The target is an ankyrin repeat protein from Cymbomonas tetramitiformis, possibly a single domain of it.

Target sequence: MLRYAMTFTHARVPYQLLILTASLDRVDILKLTLPAGRPNALTQQRMCGLTAKHNGVKCLSYLRENGYAWDTSTAVGAARFGSHECLDYALTHGCPRDEEAITRTATQAEHLDCLKCALKHGCQLSEQIREQLRMFQVDEDNPCDVYLRTLF

Starting minibinder sequence: VEEEARRILRAARRPIRRTIRRIRRQIRRSRRRGRPFRFTAEDIDDLQDAAALEQSRDEGIFAFLVALLAA

Computed backbone of the complex, before any changes:
Amino acid sequence: MLRYAMTFTHARVPYQLLILTASLDRVDILKLTLPAGRPNALTQQRMCGLTAKHNGVKCLSYLRENGYAWDTSTAVGAARFGSHECLDYALTHGCPRDEEAITRTATQAEHLDCLKCALKHGCQLSEQIREQLRMFQVDEDNPCDVYLRTLF
Amino acid sequence: VEEEARRILRAARRPIRRTIRRIRRQIRRSRRRGRPFRFTAEDIDDLQDAAALEQSRDEGIFAFLVALLAA
């Protein structure tokens, strides 16, 4: 069964288990699911990104301590999913940052904790957000828009 | 071992719900603004991950978890 399950299409079974493991933040299960050989850099970046989306901050820390590569999708994905602990970890530990994408995505997804986290780390507001503020356009149902109004 | 694997798989509902809630929020926002809703490439990828996770809860991933936890 295990060997047969690993002949599935390239990524689906391992990534599904990674998503679940990150959601539970179970490093013990993560260690069991990691491949024996180090995957290529694109796969490493995908794994860090999926872990961050699901706020597995201990799991993400473990991947990074083991030298797994990451890219801008890690912080952006965390912001998109409201995973503010992983966003904080990524920004503290030098994740490549697309600051405008992080602030835009946190705001569009209405994740106030992620927006606050990004601003704490000095992330630049996206041009879309800056234009919205200049035009006094506030969606009262979006807690990020309400918060940004109080700052500017 | 089997009971732990079942417990872990029941937790799969959380990431699936988070994905669906995010998409529903985007749809509601588009409707409030009078804009047509369009899936981004990231939305499609996130939905595909959620669908695969839902499908695999009773198939290969249970057996895979049992094998890993037994090791």
């Amino acid at each position: 069964m295990l060997r047969y399950a690993m002949t599935f299409t390239h990524a689906r079974v391992p990534y599904q288990l990674l998503i679940l493991t990150a959601s539970l933040d179970r490093v013990d299960i993560l260690k069991l699911t990691l491949p024996a050989g180090r995957p290529n850099a694109l796969t490493q970046q995908r794994m860090c990104g999926l872990t961050a989306k699901h706020n597995g901050v201990k799991c993400l820390s473990y991947l990074r301590e083991n030298g797994y590569a990451w890219d801008t999708s890690t912080a952006v994905g965390a912001a998109r999913f409201g995973s503010h602990e992983c966003l904080d970890y990524a920004l503290t530990h030098g994740c490549p940052r697309d600051e405008e994408a992080i602030t835009r995505t946190a705001t569009q997804a209405e994740h106030l904790d992620c927006l606050k986290c990004a601003l704490k780390h000095g992330c630049q507001l996206s041009e879309q957000i800056r234009e919205q503020l200049r035009m006094f356009q506030v969606d009262e149902d979006n807690p990020c828009d309400v918060y940004l109004r109080t700052l500017f | 071992v089997e009971e732990e694997a079942r417990r872990i798989l029941r937790a799969a509902r959380r990431p699936i719900r988070r994905t669906i809630r995010r998409i529903r929020r985007q749809i509601r926002r588009s409707r409030r603004r009078g804009r047509p809703f369009r899936f981004t490439a990231e939305d499609i990828d996130d939905l595909q991950d959620a669908a695969a996770l839902e499908q695999s809860r009773d198939e290969g991933i249970f057996a895979f978890l049992v094998a890993l936890l037994a090791a």

All structures and binding changes described here come from a computational model that evaluates predicted interfaces, and none is measured.

The first step is L68V, and its predicted effect is negative. In the starting design, Leu68 on the binder's third helix rests against target Leu32. With valine there, the model cannot place the binder reliably. Valine is shorter and branches close to the backbone, so it may fail to reach this hydrophobic patch. The starting design remains the incumbent, the best design so far and the base for the next mutation.

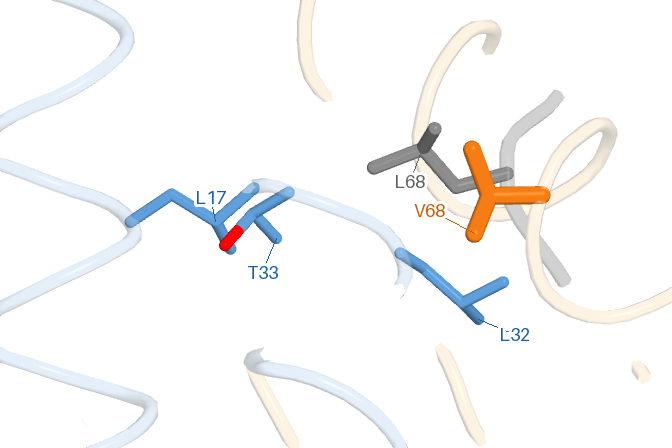
L68V laid onto the earlier design's pose near target Leu17, Leu32 and Thr33, with the old side chain gray, the new one orange and target residues blue. Throughout, dashed lines are the polar contacts of just the one model drawn; some don't hold up in repeat predictions, and the text doesn't count them.

Next comes E59D, which has a neutral predicted effect. Glu59 lies in a binder loop and makes no lasting contact with the target. The shorter aspartate only grazes target Tyr4, while binder Phe62 picks up packing against target Leu20. Keeping the same charge at a peripheral position seems to matter little, and the mutation is not kept.

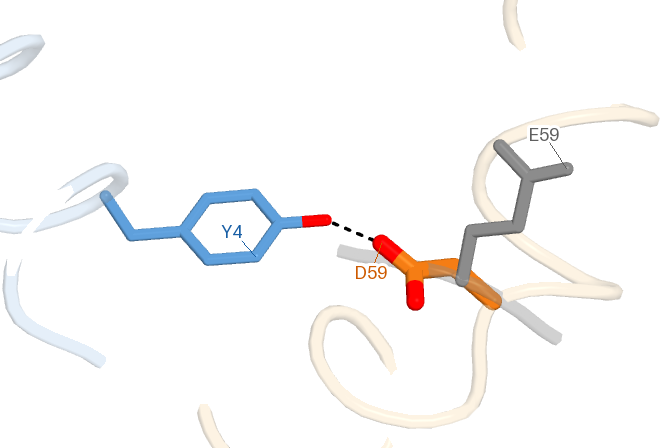
E59D beside target Tyr4.

For A11E with R32Y, both on the first helix, the predicted effect is negative. Binder Ala11 sits against target Leu24, and binder Arg32 forms salt bridges with target Glu110, Asp139 and Asp141. The variant has no dependable pose. Glutamate would put a charge against a hydrophobic side chain, and tyrosine would remove a charge that complements an acidic patch. Either could be responsible, and both are dropped.

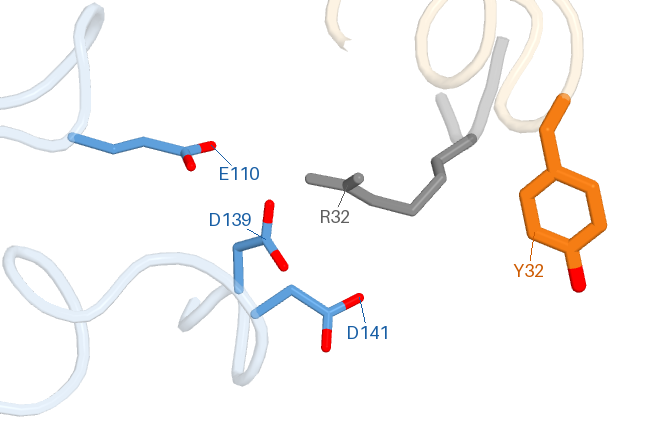
R32Y laid onto the earlier design's pose, with target Glu110, Asp139 and Asp141.

Pairing R33T with D45W gives a negative predicted effect. Arg33 on the binder's first helix only brushes target Asp139, whereas Asp45 on its second helix forms a salt bridge with target Arg46. The modelled placement becomes uncertain. Replacing that acid with a bulky, neutral ring is the likelier cause, though the step does not separate the mutations. The incumbent stays.

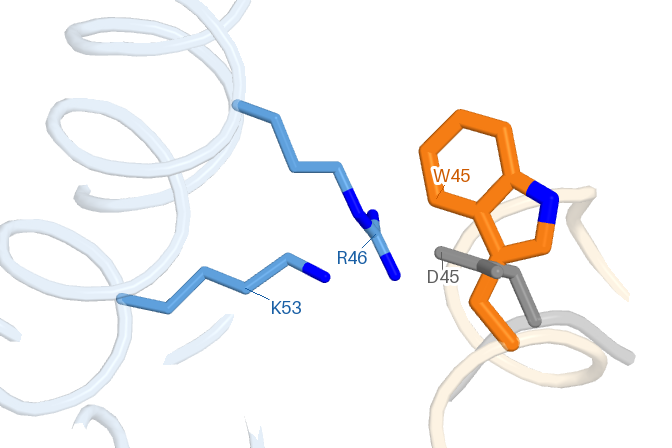
D45W laid onto the earlier design's pose, with target Arg46 and Lys53.

The next step combines R29W and L65V, and the predicted effect is neutral. Arg29 on the binder's first helix packs against target Gln108 and hydrogen-bonds to its backbone; tryptophan keeps only the packing. On the third helix, Leu65's contact with target Leu17 fades to valine's light touch on target Ala5 and Leu17. Binder Arg25 and Arg32 gain packing on target Ala109 and Asp139, respectively, but Arg32 loses its salt bridge to target Glu110. Gains and losses may cancel, and neither mutation is retained.

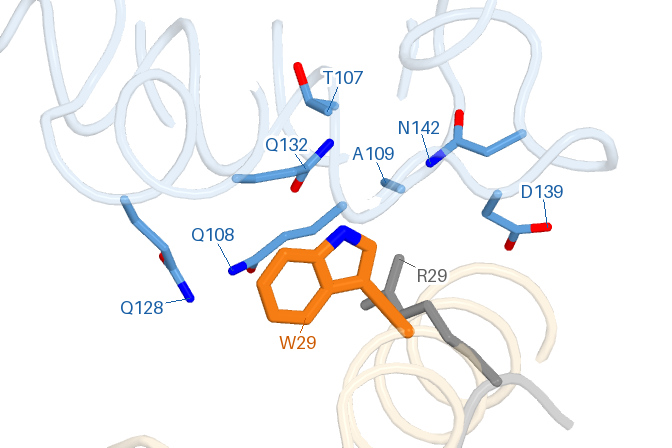
R29W among target residues including Gln108, Ala109 and Asp139.

With D46E and D49E together, the predicted effect is negative. On the binder's second helix, Asp46 forms salt bridges with target Lys53 and Arg80 and leans on target Phe81. Binder Asp49 pairs with target Arg46 and touches target Ile19. No reliable complex emerges for the variant. Both charges are preserved, which suggests that side-chain length matters at one or both positions. The aspartates stay.

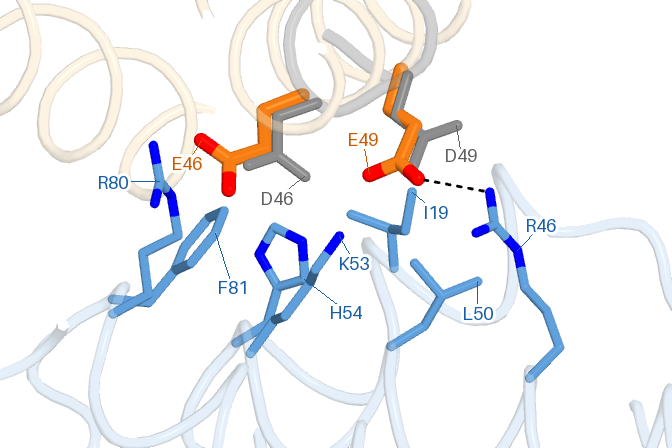
D46E and D49E with target residues including Ile19, Arg46, Lys53, Arg80 and Phe81.

E42D follows, and its predicted effect is positive. Glu42 on the binder's second helix lies against target Arg80 without forming a salt bridge. Aspartate keeps the packing and adds that bridge, presumably because the shorter side chain places its carboxylate better. This variant becomes the incumbent.

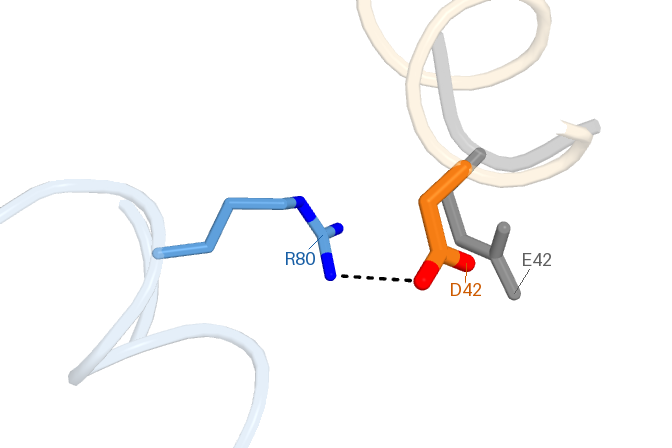
E42D next to target Arg80.

The predicted effect of D49M is strongly negative. In the incumbent, binder Asp49 packs against target Ile19 and forms salt bridges with target Arg46 and Lys53. Methionine could suit the isoleucine, but it cannot pair with the basic residues, and the model finds no convincing pose. Taken with the earlier glutamate variant, this suggests a preference for a short acid. Asp49 is retained.

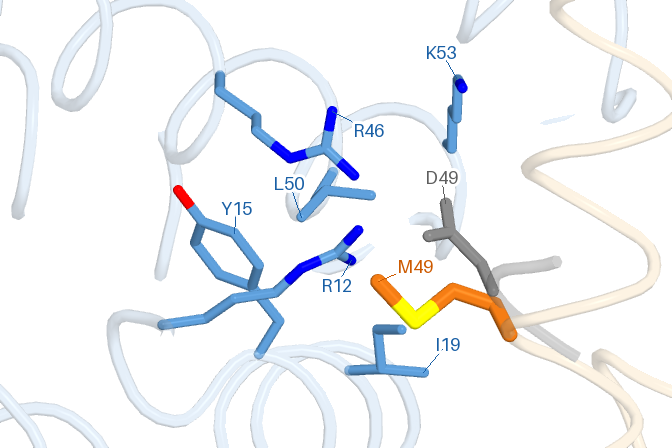
D49M with target residues including Ile19, Arg46, Leu50 and Lys53.

P15V, on the first helix, has a positive predicted effect. Binder Pro15 contacts target Ile19 and Ser23, whereas valine contacts target Ile19 and His54. Proline lacks the backbone NH needed for regular helical hydrogen bonding, so valine may ease the helix while still offering a small hydrophobic surface. Contacts also shift farther away: binder Leu53 and Phe62 gain target Leu20, and binder Ile61 gains target Leu17. Binder Glu4 loses its salt bridge to target Arg26, and binder Ile8 draws away from target Leu20 and Leu24. Val15 joins Asp42 in the incumbent.

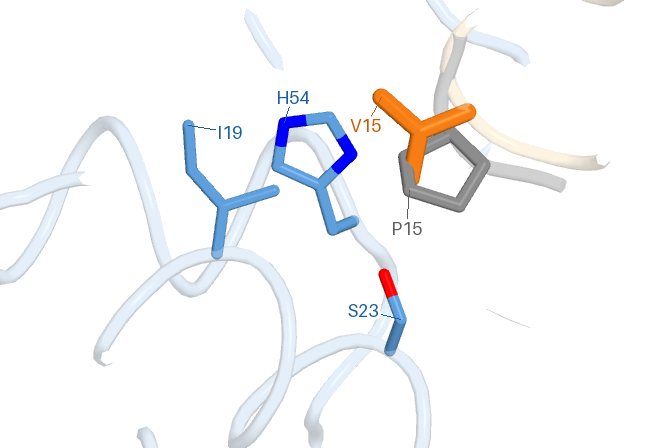
P15V with target Ile19, Ser23 and His54.

When D42E is combined with D49S, the predicted effect is strongly negative. The first mutation restores the glutamate that fared less well opposite target Arg80. The second removes the charge that pairs with target Arg46 and Lys53, and serine's hydroxyl is probably a poor substitute. The variant cannot be positioned with confidence. Earlier steps make both mutations suspect, but their shares are unknown, and both are discarded.

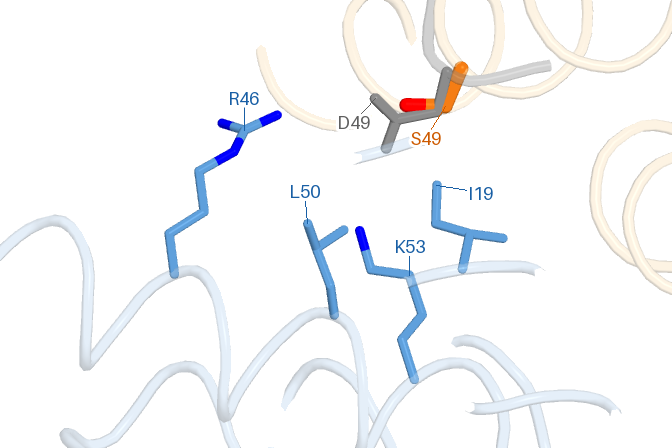
D49S with target Ile19, Arg46, Leu50 and Lys53.

R22Y and D45E come next, with a positive predicted effect. Arg22 on the binder's first helix packs against target Arg80 and Ala109, bringing like charges together. Tyrosine keeps the packing, removes the likely repulsion and hydrogen-bonds to Arg80. Binder Asp45 by now scarcely reaches target Arg46, while the longer glutamate packs against it and forms a salt bridge.

Elsewhere, binder Arg14 gains a hydrogen bond to target Ser23, binder Arg18 packs against target Phe81, and binder Arg28 pairs with target Asp139. Binder Arg29 loses its polar links to target Gln108 and Glu110, and binder Asp42 loses its packing on Arg80. Both mutations make chemical sense, but neither can be credited alone. They enter the incumbent together.

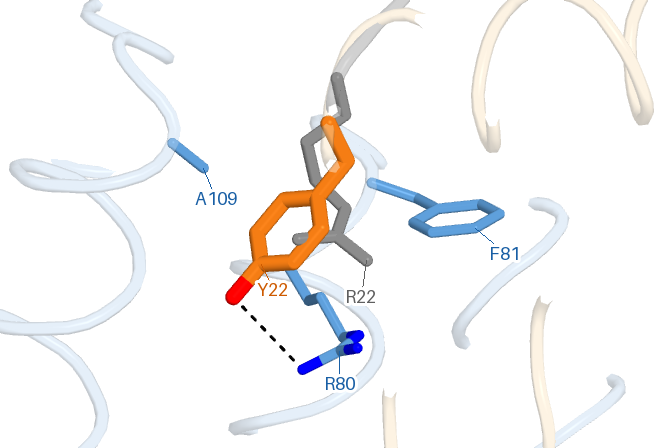
R22Y with target Arg80, Phe81 and Ala109.

For R18Q, the predicted effect is neutral. Arg18 on the binder's first helix lies against target Phe81, and glutamine does the same. The contact seems to depend on the side chain's aliphatic stretch more than its charge. The incumbent keeps arginine.

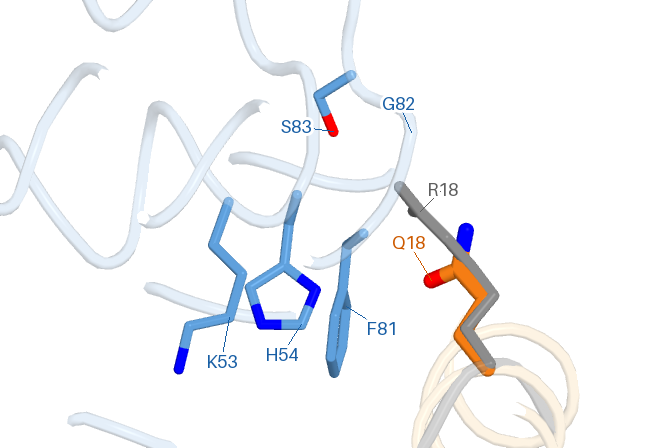
R18Q with target Lys53, His54, Phe81, Gly82 and Ser83.

Introducing R7L and R28Y on the first helix has a negative predicted effect. Binder position 7 only skims target Leu24 with either side chain. Binder Arg28, however, forms salt bridges with target Glu110 and Asp139, and tyrosine replaces them with a glancing contact to target Asp141. Binder Arg25 also loses its hydrogen bond to the backbone of target Ala109. Binder Arg21 gains a salt bridge to target Glu110, and the third helix adds packing on target Ile29 and Thr33, apparently without compensating. The lost charge at position 28 is the more plausible cause, though it is not isolated. Neither mutation is kept.

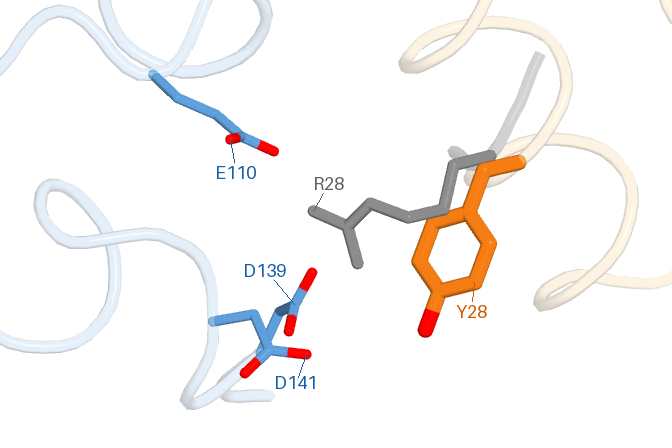
R28Y with target Glu110, Asp139 and Asp141.

I8V together with L53I yields a positive predicted effect. Ile8 on the binder's first helix is only faintly in contact with target Leu20 and Leu24, and valine has no persistent contact. On the second helix, Leu53 packs against target Gln16 and Leu20, and isoleucine adds target Ile19. Binder Phe64, Leu68 and Leu69 also gain contacts with target Met1, Ile29 and Arg26, respectively. A better fit along this largely hydrophobic surface may explain the result, with the credit shared by the pair. Both are carried forward.

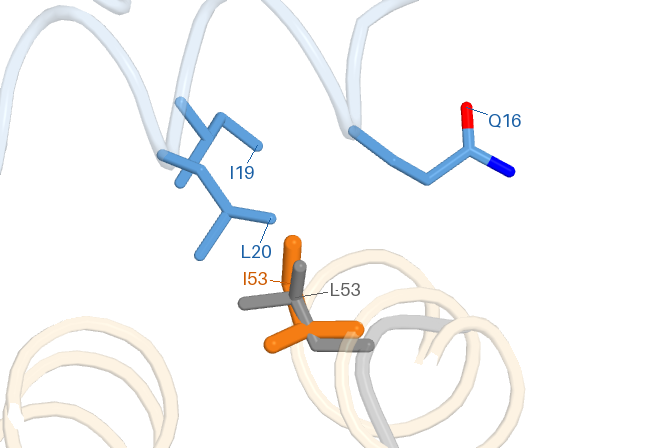
L53I with target Gln16, Ile19 and Leu20.

The predicted effect of R10A with Q26M, both on the first helix, is neutral. Binder position 10 stays clear of the target either way. Binder Gln26 hydrogen-bonds to the backbone of target Gln108, while methionine packs against that residue instead, and binder Thr19 gains contact with target Phe81. Trading a hydrogen bond for packing appears to be an even exchange here, so the incumbent stands.

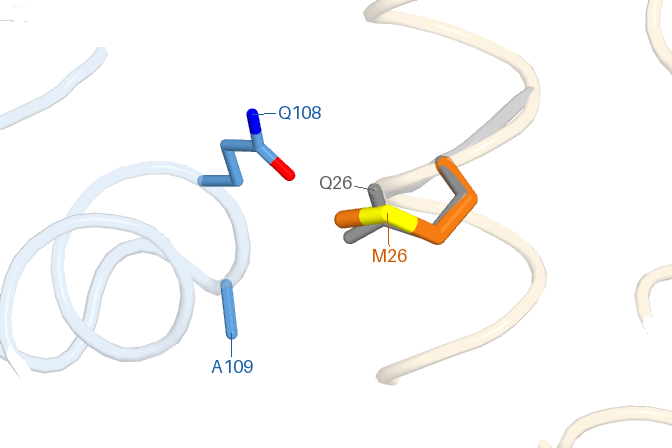
Q26M with target Gln108 and Ala109.

I20R has a neutral predicted effect. At this position on the binder's first helix, neither isoleucine nor arginine holds a contact with the target, which probably explains the tolerance. Neighbouring binder Arg21 gains a hydrogen bond to the backbone of target Phe81 with no evident benefit. The mutation is not adopted.

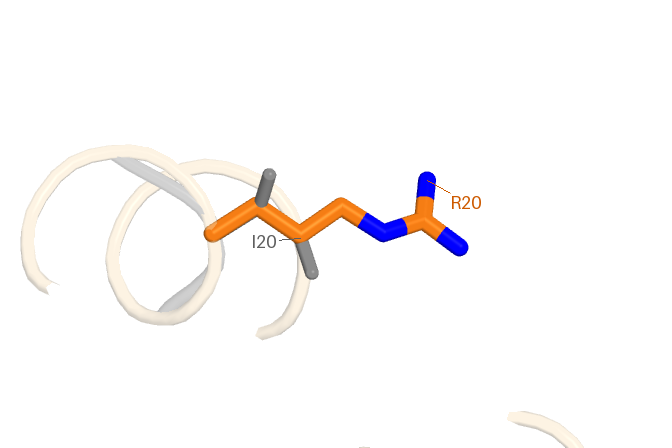
I20R, with no target residue close enough to be drawn.

The best design overall carries I8V, P15V, R22Y, E42D, D45E and L53I. Its predicted binding is far better than that of the starting design, and its interface is modelled with confidence.

Final sequence: VEEEARRVLRAARRVIRRTIRYIRRQIRRSRRRGRPFRFTADDIEDLQDAAAIEQSRDEGIFAFLVALLAA

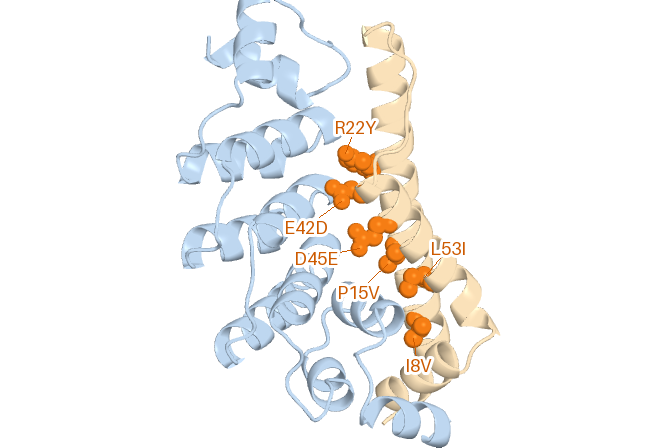
The final complex, with the target pale blue, the binder pale orange and the side chains that differ from the start as orange spheres.

Against this target, the predictions favor a binder that complements a basic patch, an acidic patch and a hydrophobic surface. Target Arg46, Lys53 and Arg80 call for acids of suitable length on the binder's second helix: aspartate at 42, 46 and 49, and glutamate at 45. In the final model, binder Asp43 and Asp46 form the salt bridges to Arg80, while Asp42 hydrogen-bonds to it through the backbone. Binder Tyr22 offers Arg80 a neutral, hydrogen-bonding partner. Target Glu110 and Asp139 are matched by arginines at binder positions 25, 28 and 32.

The hydrophobic surface around target Leu17, Ile19, Leu20, Leu24 and Ile29 takes nonpolar side chains: binder Ala11, Val15, Ile53, Ile61, Phe64, Leu65, Leu68 and Leu69. Binder positions 10, 18, 20, 26 and 59 tolerate the substitutions tried. The clearest things to avoid are removing the acid at binder position 49, shortening Leu68 and returning proline to position 15. Paired mutations also argue, less directly, against a charge at 11, tryptophan at 45, lengthening Asp46 and Asp49 together, and tyrosine in place of Arg28 or Arg32.